# Fitting an antibody to an acidic loop and a hydrophobic patch

This site on a colicin immunity domain-containing protein from Natrialbaceae poses a mixed chemical problem. Glutamates cluster around a short loop, while the neighboring helices present a small hydrophobic patch bordered by both positive and negative side chains. A binder has to cover the nonpolar surface while accommodating the charges around it.

Target sequence: MTEQPVLSKYQEMIRGYLEGEISAPEFSLNYLQEFKGETMTMSDNTYDILQDLFRKADAYCEDPELREKTSDGIGEAELRKAAIDASNKLDRRLEEIE

Starting antibody Fv: VH: QVQLVQSGAELKKPGSSVKVSCKASGYIFTIYVMNWVKQAPGQGLEWIGRIFPALNRTHYNQDFKDKATLTVDKSTNTAYMELSSLRSEDTAVYYCARLEYRTLADWGQGTLVTVSS VL: DIQMTQSPSTLSASVGDRVTITCKASENINNYLSWYQQKPGKAPKLLIYGASNLQTGVPSRFSGSGSGTDFTLTISSLQPDDFATYYCGQGNNLPYTFGQGTKVEVK

A model of the two together, with the target as the first chain:
């Protein structure tokens, strides 16, 4: 069994966020829920990519005042950078398993 | 504080091409999607296409895929739209606009392109 | 492509009037509808996003409502600054499409 289905699923979710189809709060919530409940087989490398983005999505706080009150809260610019990094890494993974 | 500053008006002859620039400031240019919109004189708005610099992804309105070419220069935070084989119906004001969640939130001031024989 | 139809095309009104502009989509666009204001020689300015959310800096006399295919922009008490052309635009599907515009002019 290949990990292509799990790579494609998360890539589509990430690109939807980056290309404006879902909002940052929606993406954060949906990504956290999807990854927490993930049952598909994946390599350690793919898991690490998705886990790095999970940490950023978990730290995302839409409200700037609430963000200032947390030690690790991030805004949308940081979330977008993390999503772009994950998207590029997932693309490399997809190319590797062809 | 988002600002999109476009290049100046252009007067062109039929058959030539034009490259309109849109210089962005007040946000991180590479991580947001830039759009282009046409408004012919006395007419409404027509979406041309969009470019996402960080992923090298473009999407075109099918009506413009043989007319417009969208590029960026990440080093100068500038988006470009080139219109080829200009005809009189290409006379319009062209806008760049930044996408923010399904919405064109910030607009450039527009660039008038006039094509006359 | 999703067609957006605005009504009316032109509207004559006086300062203080309640103004209502409608926008109809040819298919369901959920709440992915925006309203823009444009004055002569100027770029469009975003007023309302997500059908009903007021953009930062836009006066509270502007409001939006609707979902699915039928949407409304309301100006509760028209001000001199509000004489302009208004456009709806959908962000549900590519290509993004706009209504033909509604010109609000002095009666």
């Amino acid at each position: 069994m290949t990990e292509q289905p799990v790579l494609s699923k998360y890539q589509e979710m990430i690109r939807g966020y980056l290309e404006g189809e879902i909002s940052a709060p929606e993406f954060s919530l949906n990504y956290l829920q999807e990854f927490k409940g993930e049952t598909m087989t994946m390599s350690d490398n793919t898991y690490d990519i998705l886990q790095d983005l999970f940490r950023k999505a978990d730290a995302y706080c839409e409200d700037p005042e609430l963000r200032e009150k947390t030690s690790d809260g991030i805004g949308e610019a940081e979330l977008r950078k993390a999503a772009i990094d994950a998207s590029n890494k997932l693309d490399r993974r997809l190319e590797e398993i062809e | 504080q988002v600002q999109l500053v476009q290049s100046g008006a252009e007067l062109k002859k039929p058959g030539s091409s034009v490259k309109v620039s849109c210089k962005a400031s007040g946000y991180i240019f590479t991580i947001y999607v830039m759009n282009w919109v046409k408004q012919a004189p006395g007419q409404g708005l027509e979406w041309i296409g969009r470019i996402f610099p960080a992923l090298n992804r473009t999407h075109y309105n099918q009506d413009f895929k043989d007319k417009a070419t969208l590029t960026v220069d990440k080093s100068t935070n500038t988006a470009y739209m080139e219109l080829s084989s200009l005809r009189s119906e290409d006379t319009a004001v062209y806008y760049c606009a930044r996408l923010e969640y399904r919405t064109l939130a910030d607009w450039g001031q527009g660039t008038l392109v006039t094509v006359s024989s | 492509d999703i067609q957006m139809t605005q009504s009316p095309s032109t509207l004559s009104a006086s300062v203080g009037d309640r103004v209502t502009i409608t926008c109809k989509a040819s298919e369901n666009i959920n709440n992915y509808l925006s309203w823009y204001q444009q004055k002569p020689g100027k770029a469009p300015k975003l007023l309302i996003y997500g059908a009903s959310n007021l953009q930062t800096g836009v006066p509270s006399r502007f409001s939006g409502s609707g979902s699915g295919t039928d949407f409304t922009l309301t100006i509760s008490s028209l001000q001199p600054d509000d004489f302009a052309t208004y456009y709806c635009g959908q962000g549900n599907n590519l290509p993004y499409t706009f209504g033909q515009g509604t010109k609000v002019e002095v009666k």

Every structure and binding outcome here is computed, not measured. Antibody residues carry H: for the heavy chain or L: for the light chain, and target residues have no prefix. Numbering is sequential along each chain.

In the starting model, H:I31 and H:Y32 of CDR-H1 rest on the helix bearing R80. In CDR-H2, H:F52 covers L18 and I84, while H:R50 and H:R57 form salt bridges with E19. In CDR-H3, H:Y101 and H:R102 follow the loop from G20 to S23. Each variant is built on the current lead, the best design so far, and compared with it.

## H:E100G

With H:E100G, predicted binding goes up. The original CDR-H3 glutamate sits close to the like charge of E76. Glycine only grazes G20, and its neighbor H:L99 now settles against E19, although H:I31 loses its packing on R80. Relief of repulsion and extra room for the loop are both plausible reasons for the gain. This variant becomes the current lead.

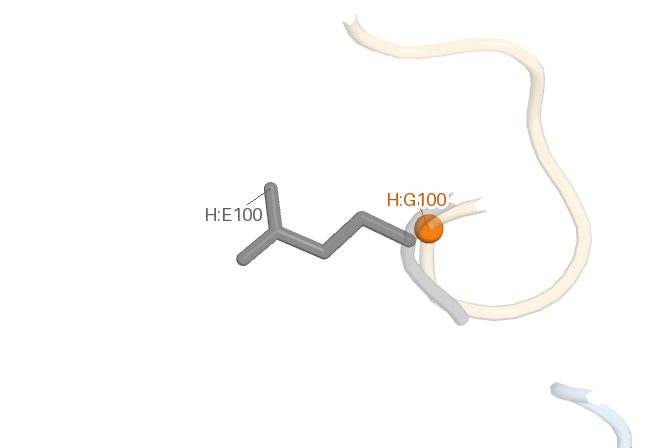
H:E100G is shown with the old side chain in gray and the new residue in orange; target residues, blue in close-ups, are too distant to appear here. Throughout, dashed lines are the polar contacts of just the one model drawn; the text goes by what most predictions agree on, which may be fewer bonds.

## H:R102D

Here's what H:R102D does to this binder: it sharply lowers predicted affinity. The CDR-H3 arginine lies against E21 and hydrogen-bonds to its backbone, while its own backbone bonds to that of G20. With aspartate, the complex has no reliable modelled arrangement. A short, negative side chain is probably a poor partner for this acidic loop.

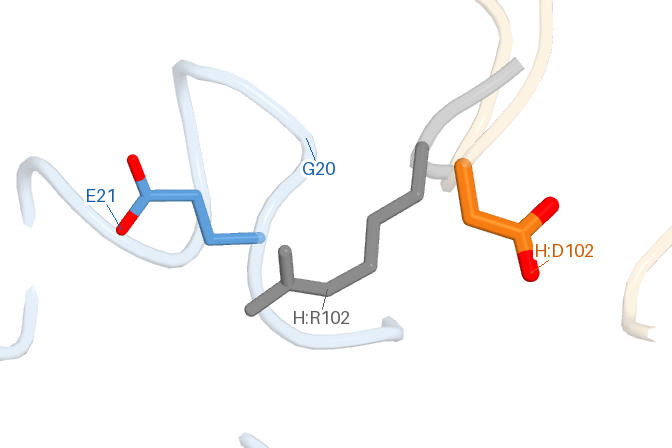
H:R102D is overlaid on the earlier design's pose, beside target G20 and E21.

## H:F52D

The predicted effect of H:F52D is strongly unfavorable for binding. Phenylalanine spans L18 and I84, the core of the hydrophobic patch, whereas the aspartate variant cannot be placed on the target with confidence. The change likely sacrifices nonpolar packing and adds the cost of stripping water from a charge.

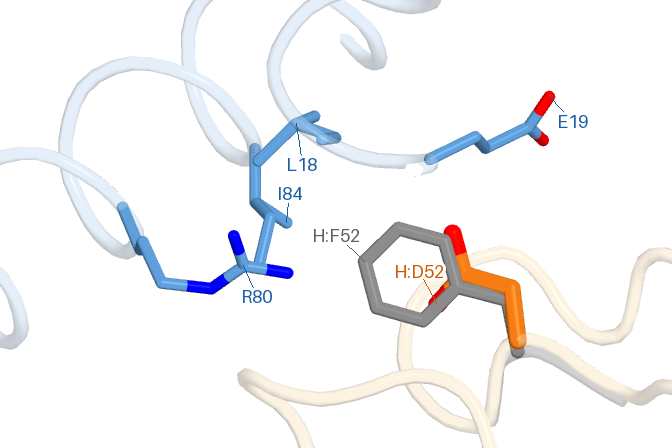
H:F52D is overlaid on the earlier design's pose, with target L18, E19, R80 and I84.

## H:L99P

Modelled binding drops steeply with H:L99P. In the current lead, this CDR-H3 leucine leans on E19; with proline, no dependable binding geometry emerges. Proline restricts the backbone and removes an amide hydrogen, so it may distort the loop that presents H:Y101 and H:R102.

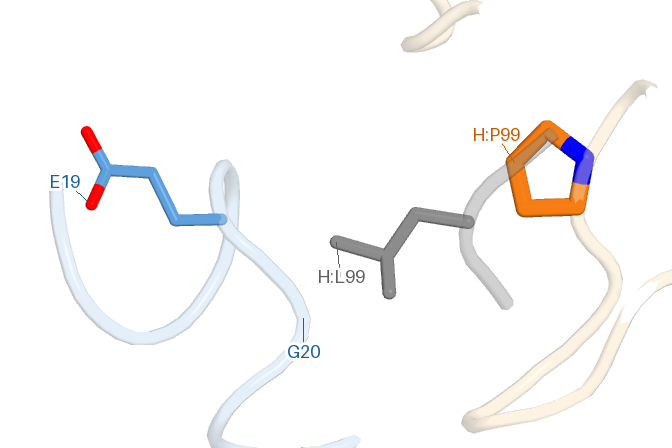
H:L99P is shown near target E19 and G20.

## H:V33N + H:L55F

Together, H:V33N + H:L55F greatly lower predicted affinity. H:V33 in CDR-H1 sits at the margin of L18 and E19, and H:L55 in CDR-H2 skims R15, L18, I84, S87 and N88. The variant's placement is too uncertain to assign new contacts. Either a polar group beside L18 or a larger ring could be responsible, and this pair alone cannot distinguish them.

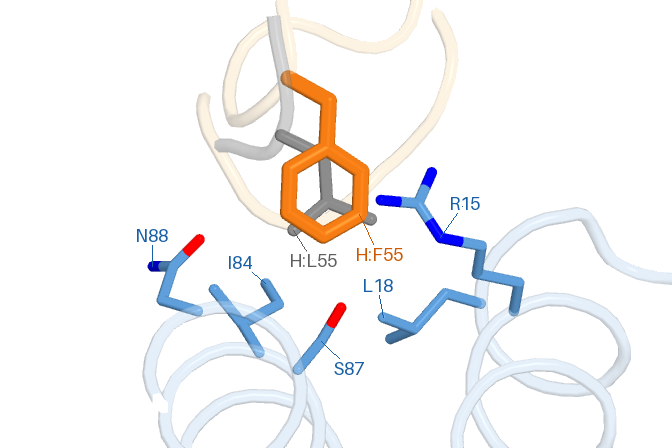
The H:L55F change is shown among target R15, L18, I84, S87 and N88.

## H:I28D + H:L55F

The pair H:I28D + H:L55F is predicted to be favorable for binding. In CDR-H1, an isoleucine that hardly reaches A77 and K81 becomes an aspartate that forms a salt bridge with K81. H:F55 packs against L18, I84 and S87, which leucine only brushes, and H:R57 no longer sits close to the like charge of R15.

Both changes make chemical sense, but neither can take the credit alone. Since H:F55 is accommodated here, H:V33N becomes the likelier cause of the previous loss. Both H:I28D and H:L55F enter the current lead.

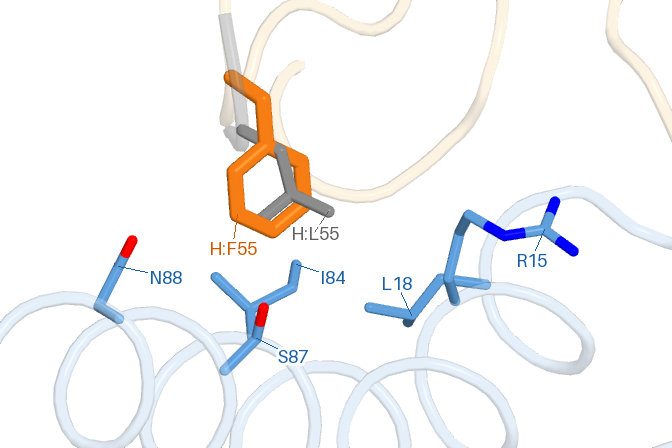
H:L55F, here made alongside H:I28D, is shown with target R15, L18, I84, S87 and N88.

## L:G91F

With L:G91F, computed binding goes up. Neither glycine nor phenylalanine at this CDR-L3 position makes lasting contact with the target. Elsewhere, H:D28 gains packing against K81, and H:Y101 loses a hydrogen bond to E26. These contacts do not clearly explain the gain, though the ring might support the heavy-chain loops indirectly. The change joins the current lead.

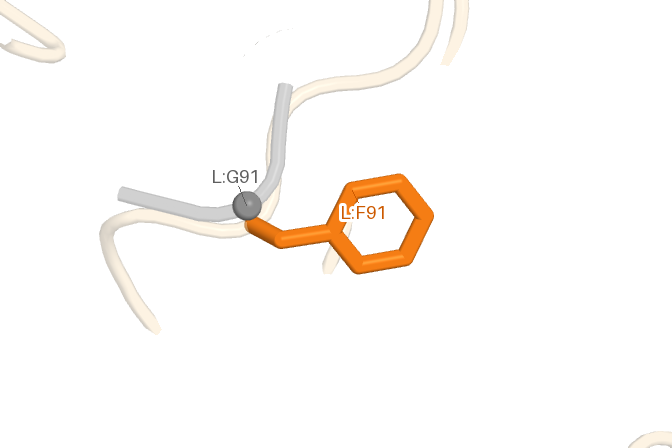
L:G91F is shown with no target residue near enough to draw.

## H:R102S

What H:R102S does to this binder is lower its predicted affinity. Serine keeps the backbone hydrogen bond with G20 but loses arginine's packing and hydrogen bond at E21. L:Y32 picks up a bond to the E21 backbone, apparently without making up the difference. Taken with the aspartate result, this suggests that arginine's reach and positive charge suit the loop.

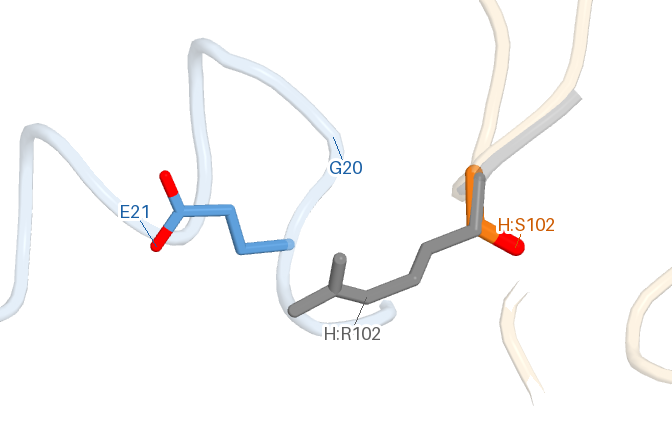
H:R102S is shown beside target G20 and E21.

## H:F52Y + H:L99D

The modelled effect of H:F52Y + H:L99D is very unfavorable for binding. The original residues rest on L18 and I84, and on E19, respectively; their replacements yield no trustworthy complex. Tyrosine brings a hydroxyl toward the hydrophobic patch, while aspartate brings a negative charge toward a glutamate. Either could be costly, and their effects cannot be separated.

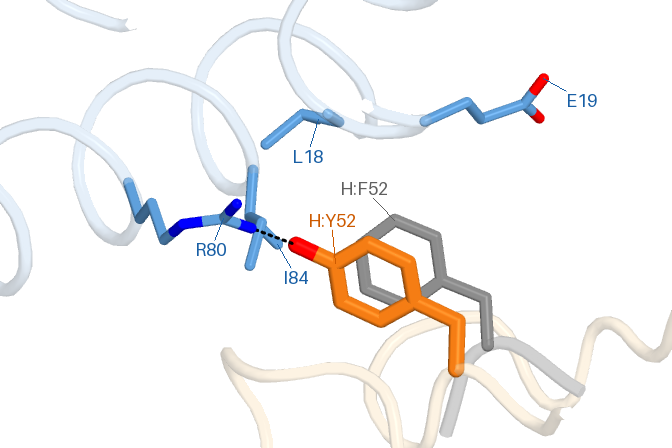
The H:F52Y change is shown with target L18, E19, R80 and I84.

## H:D28W + H:G100E

Predicted binding goes down with H:D28W + H:G100E. Tryptophan lies against A77 and K81 but gives up the salt bridge. The restored glutamate, like glycine, only grazes G20, and packing is lost between H:L99 and E19 and between H:I31 and K81. The missing charge pair and the added bulk in CDR-H3 may both contribute.

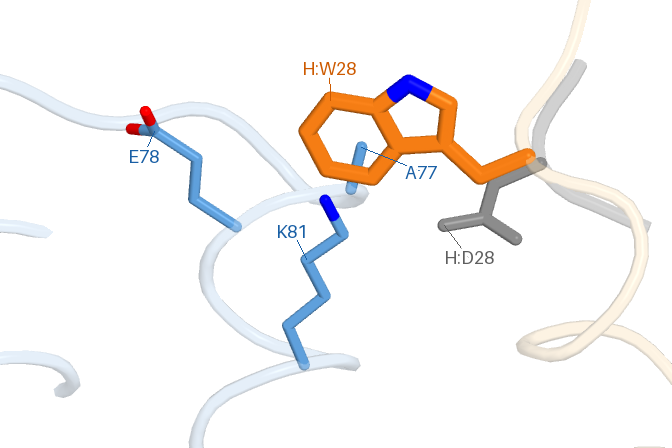
The H:D28W change is shown near target A77, E78 and K81.

## H:Y101N

Here's what H:Y101N does: it lowers expected affinity by a wide margin. Tyrosine stretches across E21, I22 and S23, while asparagine holds on to S23 alone. H:R57 also ends up near R15 again. The broad aromatic ring seems to cover this loop in a way that a small amide cannot.

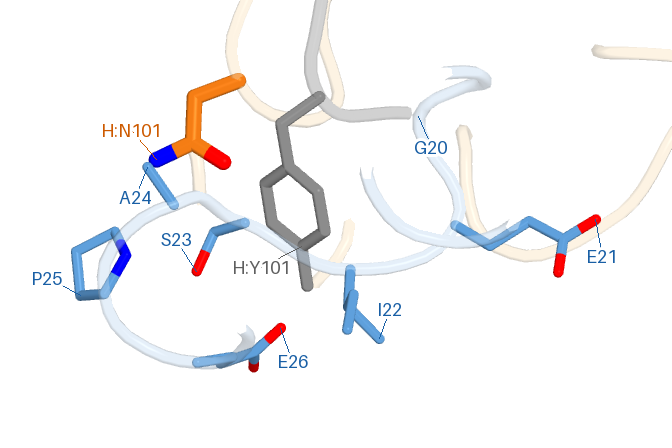
H:Y101N is shown along the target segment from G20 to E26.

## H:G100W

H:G100W is computed to be unfavorable for binding. Despite its size, tryptophan adds only a glancing touch on E76 to glycine's faint contact with G20, and H:L99 loses its packing on E19. That packing is also absent with glutamate at H:100. Because tryptophan is uncharged, the comparison suggests that bulk matters here even without repulsion.

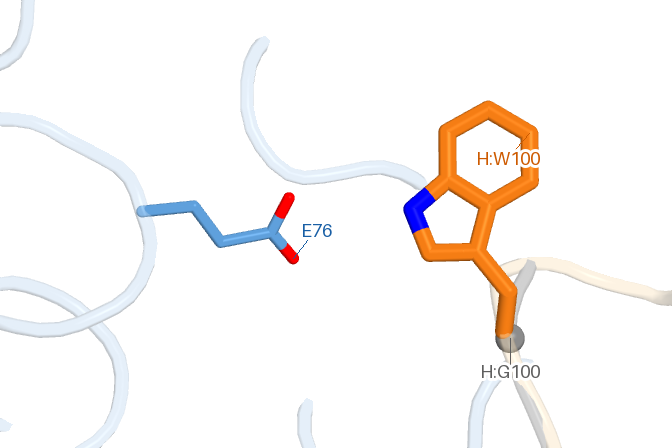
H:G100W is shown near target E76.

## H:H59D

With H:H59D, predicted binding stays about where it is. The CDR-H2 histidine is barely in contact with E19, and aspartate puts a like charge near that residue. The nearby H:R50 and H:R57 may offset the repulsion, a reminder to judge a charge within its surroundings. The current lead keeps histidine.

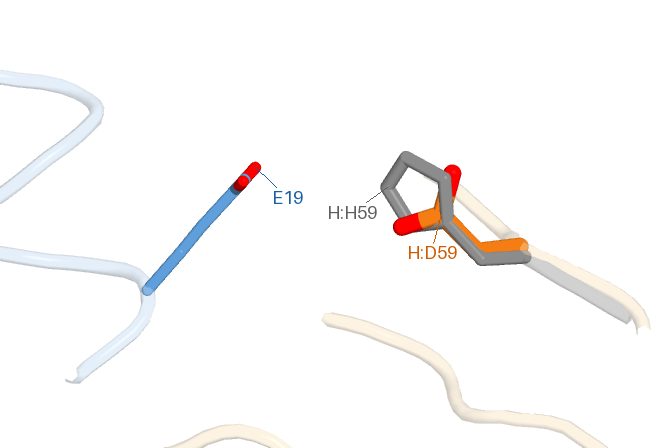
H:H59D is shown beside target E19.

## H:A54Y

H:A54Y leaves this binder's modelled affinity essentially unchanged. Tyrosine retains the CDR-H2 alanine's contact with I84 and adds packing and a hydrogen bond at N88. Meanwhile, H:D28 loses its packing on K81 and H:F55 its packing on S87. The gains and losses appear to cancel, and the change is not carried forward.

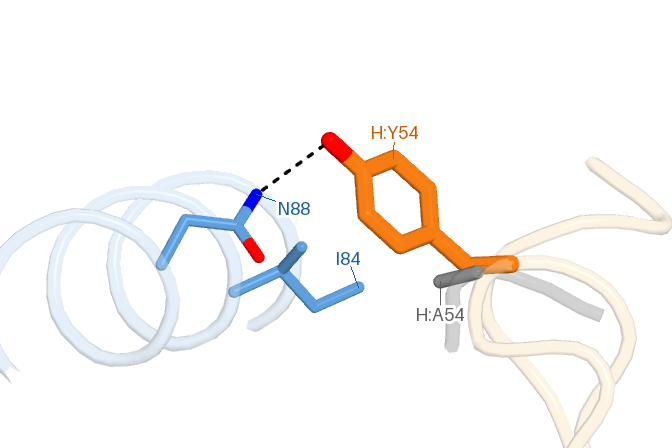
H:A54Y is shown with target I84 and N88.

## H:G100S

The predicted effect of H:G100S is roughly neutral for binding. Serine brushes G20 just as glycine does, and the other contacts hold. This supports the idea that H:100 needs to be small, without requiring glycine's special flexibility. Glycine stays in the current lead.

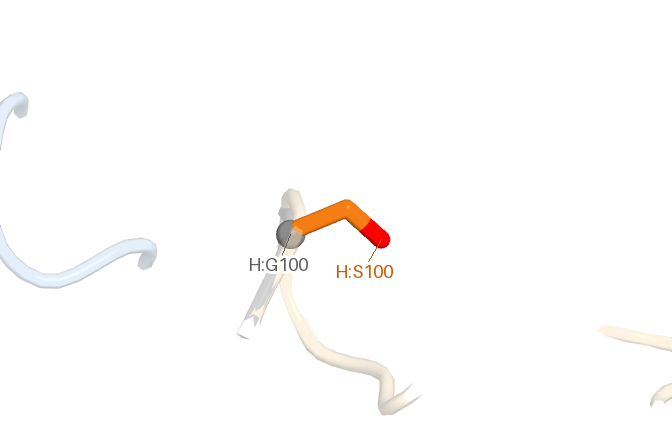
H:G100S is shown with no target residue within drawing distance.

## H:F55L + H:R102D

Expected binding falls sharply with H:F55L + H:R102D. The pair removes the ring that covers L18, I84 and S87 along with the arginine that grips E21, and no well-defined complex results. H:R102D causes a large loss by itself in an earlier lead, so it may suffice here. The cost of returning to leucine remains unknown.

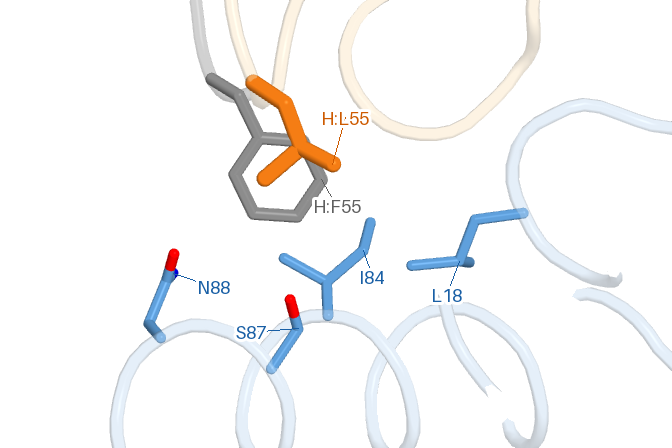
The H:F55L change is shown among target L18, I84, S87 and N88.

## H:F52W

What H:F52W does is lower predicted affinity severely. Phenylalanine's fit against L18 and I84 gives way to a complex that cannot be modelled with confidence. Tryptophan is also aromatic and largely nonpolar, so the likely obstacle is the size or shape of its larger ring system.

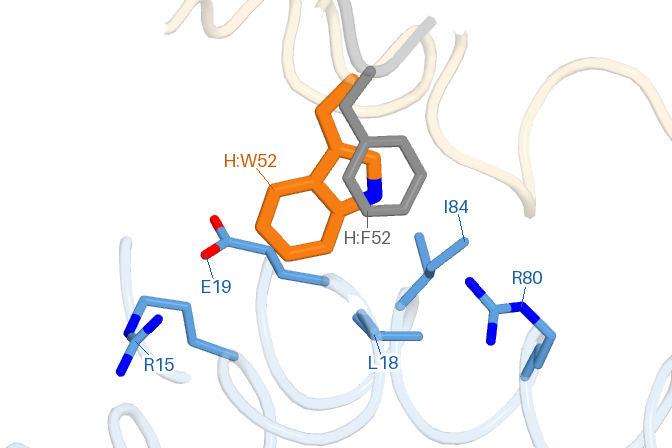
H:F52W is shown with target R15, L18, E19, R80 and I84.

## H:F52I

H:F52I is predicted to be highly unfavorable for binding. Isoleucine rests against E19 instead of L18 and I84, and H:L99 loses its own packing on E19. Hydrophobicity alone appears insufficient: a shorter, branched side chain does not reproduce the reach of a flat phenyl ring. The current lead stands.

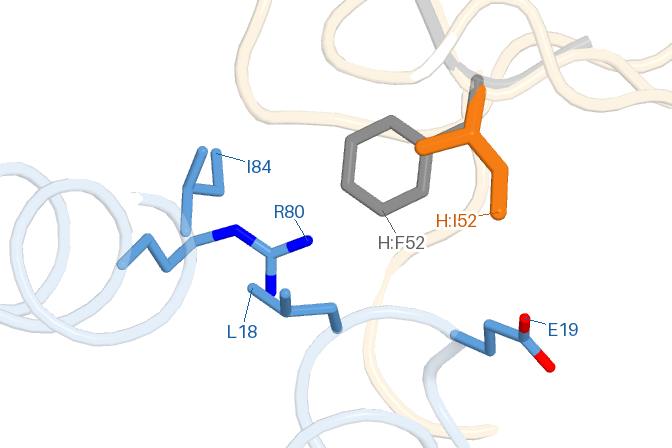
H:F52I is shown with target L18, E19, R80 and I84.

## The resulting design

The best design overall carries H:I28D + H:L55F + H:E100G + L:G91F. Its predicted binding is far better than that of the starting antibody, and its interface is modelled with confidence.

Its sequence: VH: QVQLVQSGAELKKPGSSVKVSCKASGYDFTIYVMNWVKQAPGQGLEWIGRIFPAFNRTHYNQDFKDKATLTVDKSTNTAYMELSSLRSEDTAVYYCARLGYRTLADWGQGTLVTVSS VL: DIQMTQSPSTLSASVGDRVTITCKASENINNYLSWYQQKPGKAPKLLIYGASNLQTGVPSRFSGSGSGTDFTLTISSLQPDDFATYYCGQFNNLPYTFGQGTKVEVK

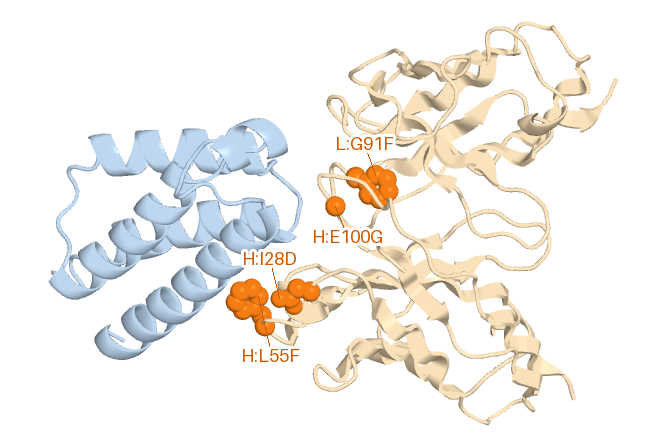
The whole final complex is shown with the target in pale blue, the binder in pale orange and the side chains that differ from the start as orange spheres.

## What this target wants from a binder

On the hydrophobic patch, the predictions favor phenylalanine at H:52, covering L18 and I84; aspartate, isoleucine and tryptophan all fare far worse. H:F55 and H:A54 extend that cover, and tyrosine is tolerated at H:54. Along the helix, H:I31 and H:Y32 meet R80, while an acidic H:28 pairs with K81. The benefit of H:D28 and H:F55 is seen only for the two together.

Around the acidic loop, the favored design keeps H:R50 and H:R57 paired with E19, with H:L99 against the same residue. The predictions prefer glycine or serine at H:100, tyrosine at H:101 to span the loop, and arginine at H:102 to engage E21. They also favor phenylalanine at L:91, despite its lack of steady target contact.

For predicted affinity, avoid bulk at H:100, proline at H:99, a small polar replacement at H:101, and short or acidic side chains at H:102. H:V33N, H:F52Y, H:L99D and H:D28W deserve caution, although each appears only in combination with another change.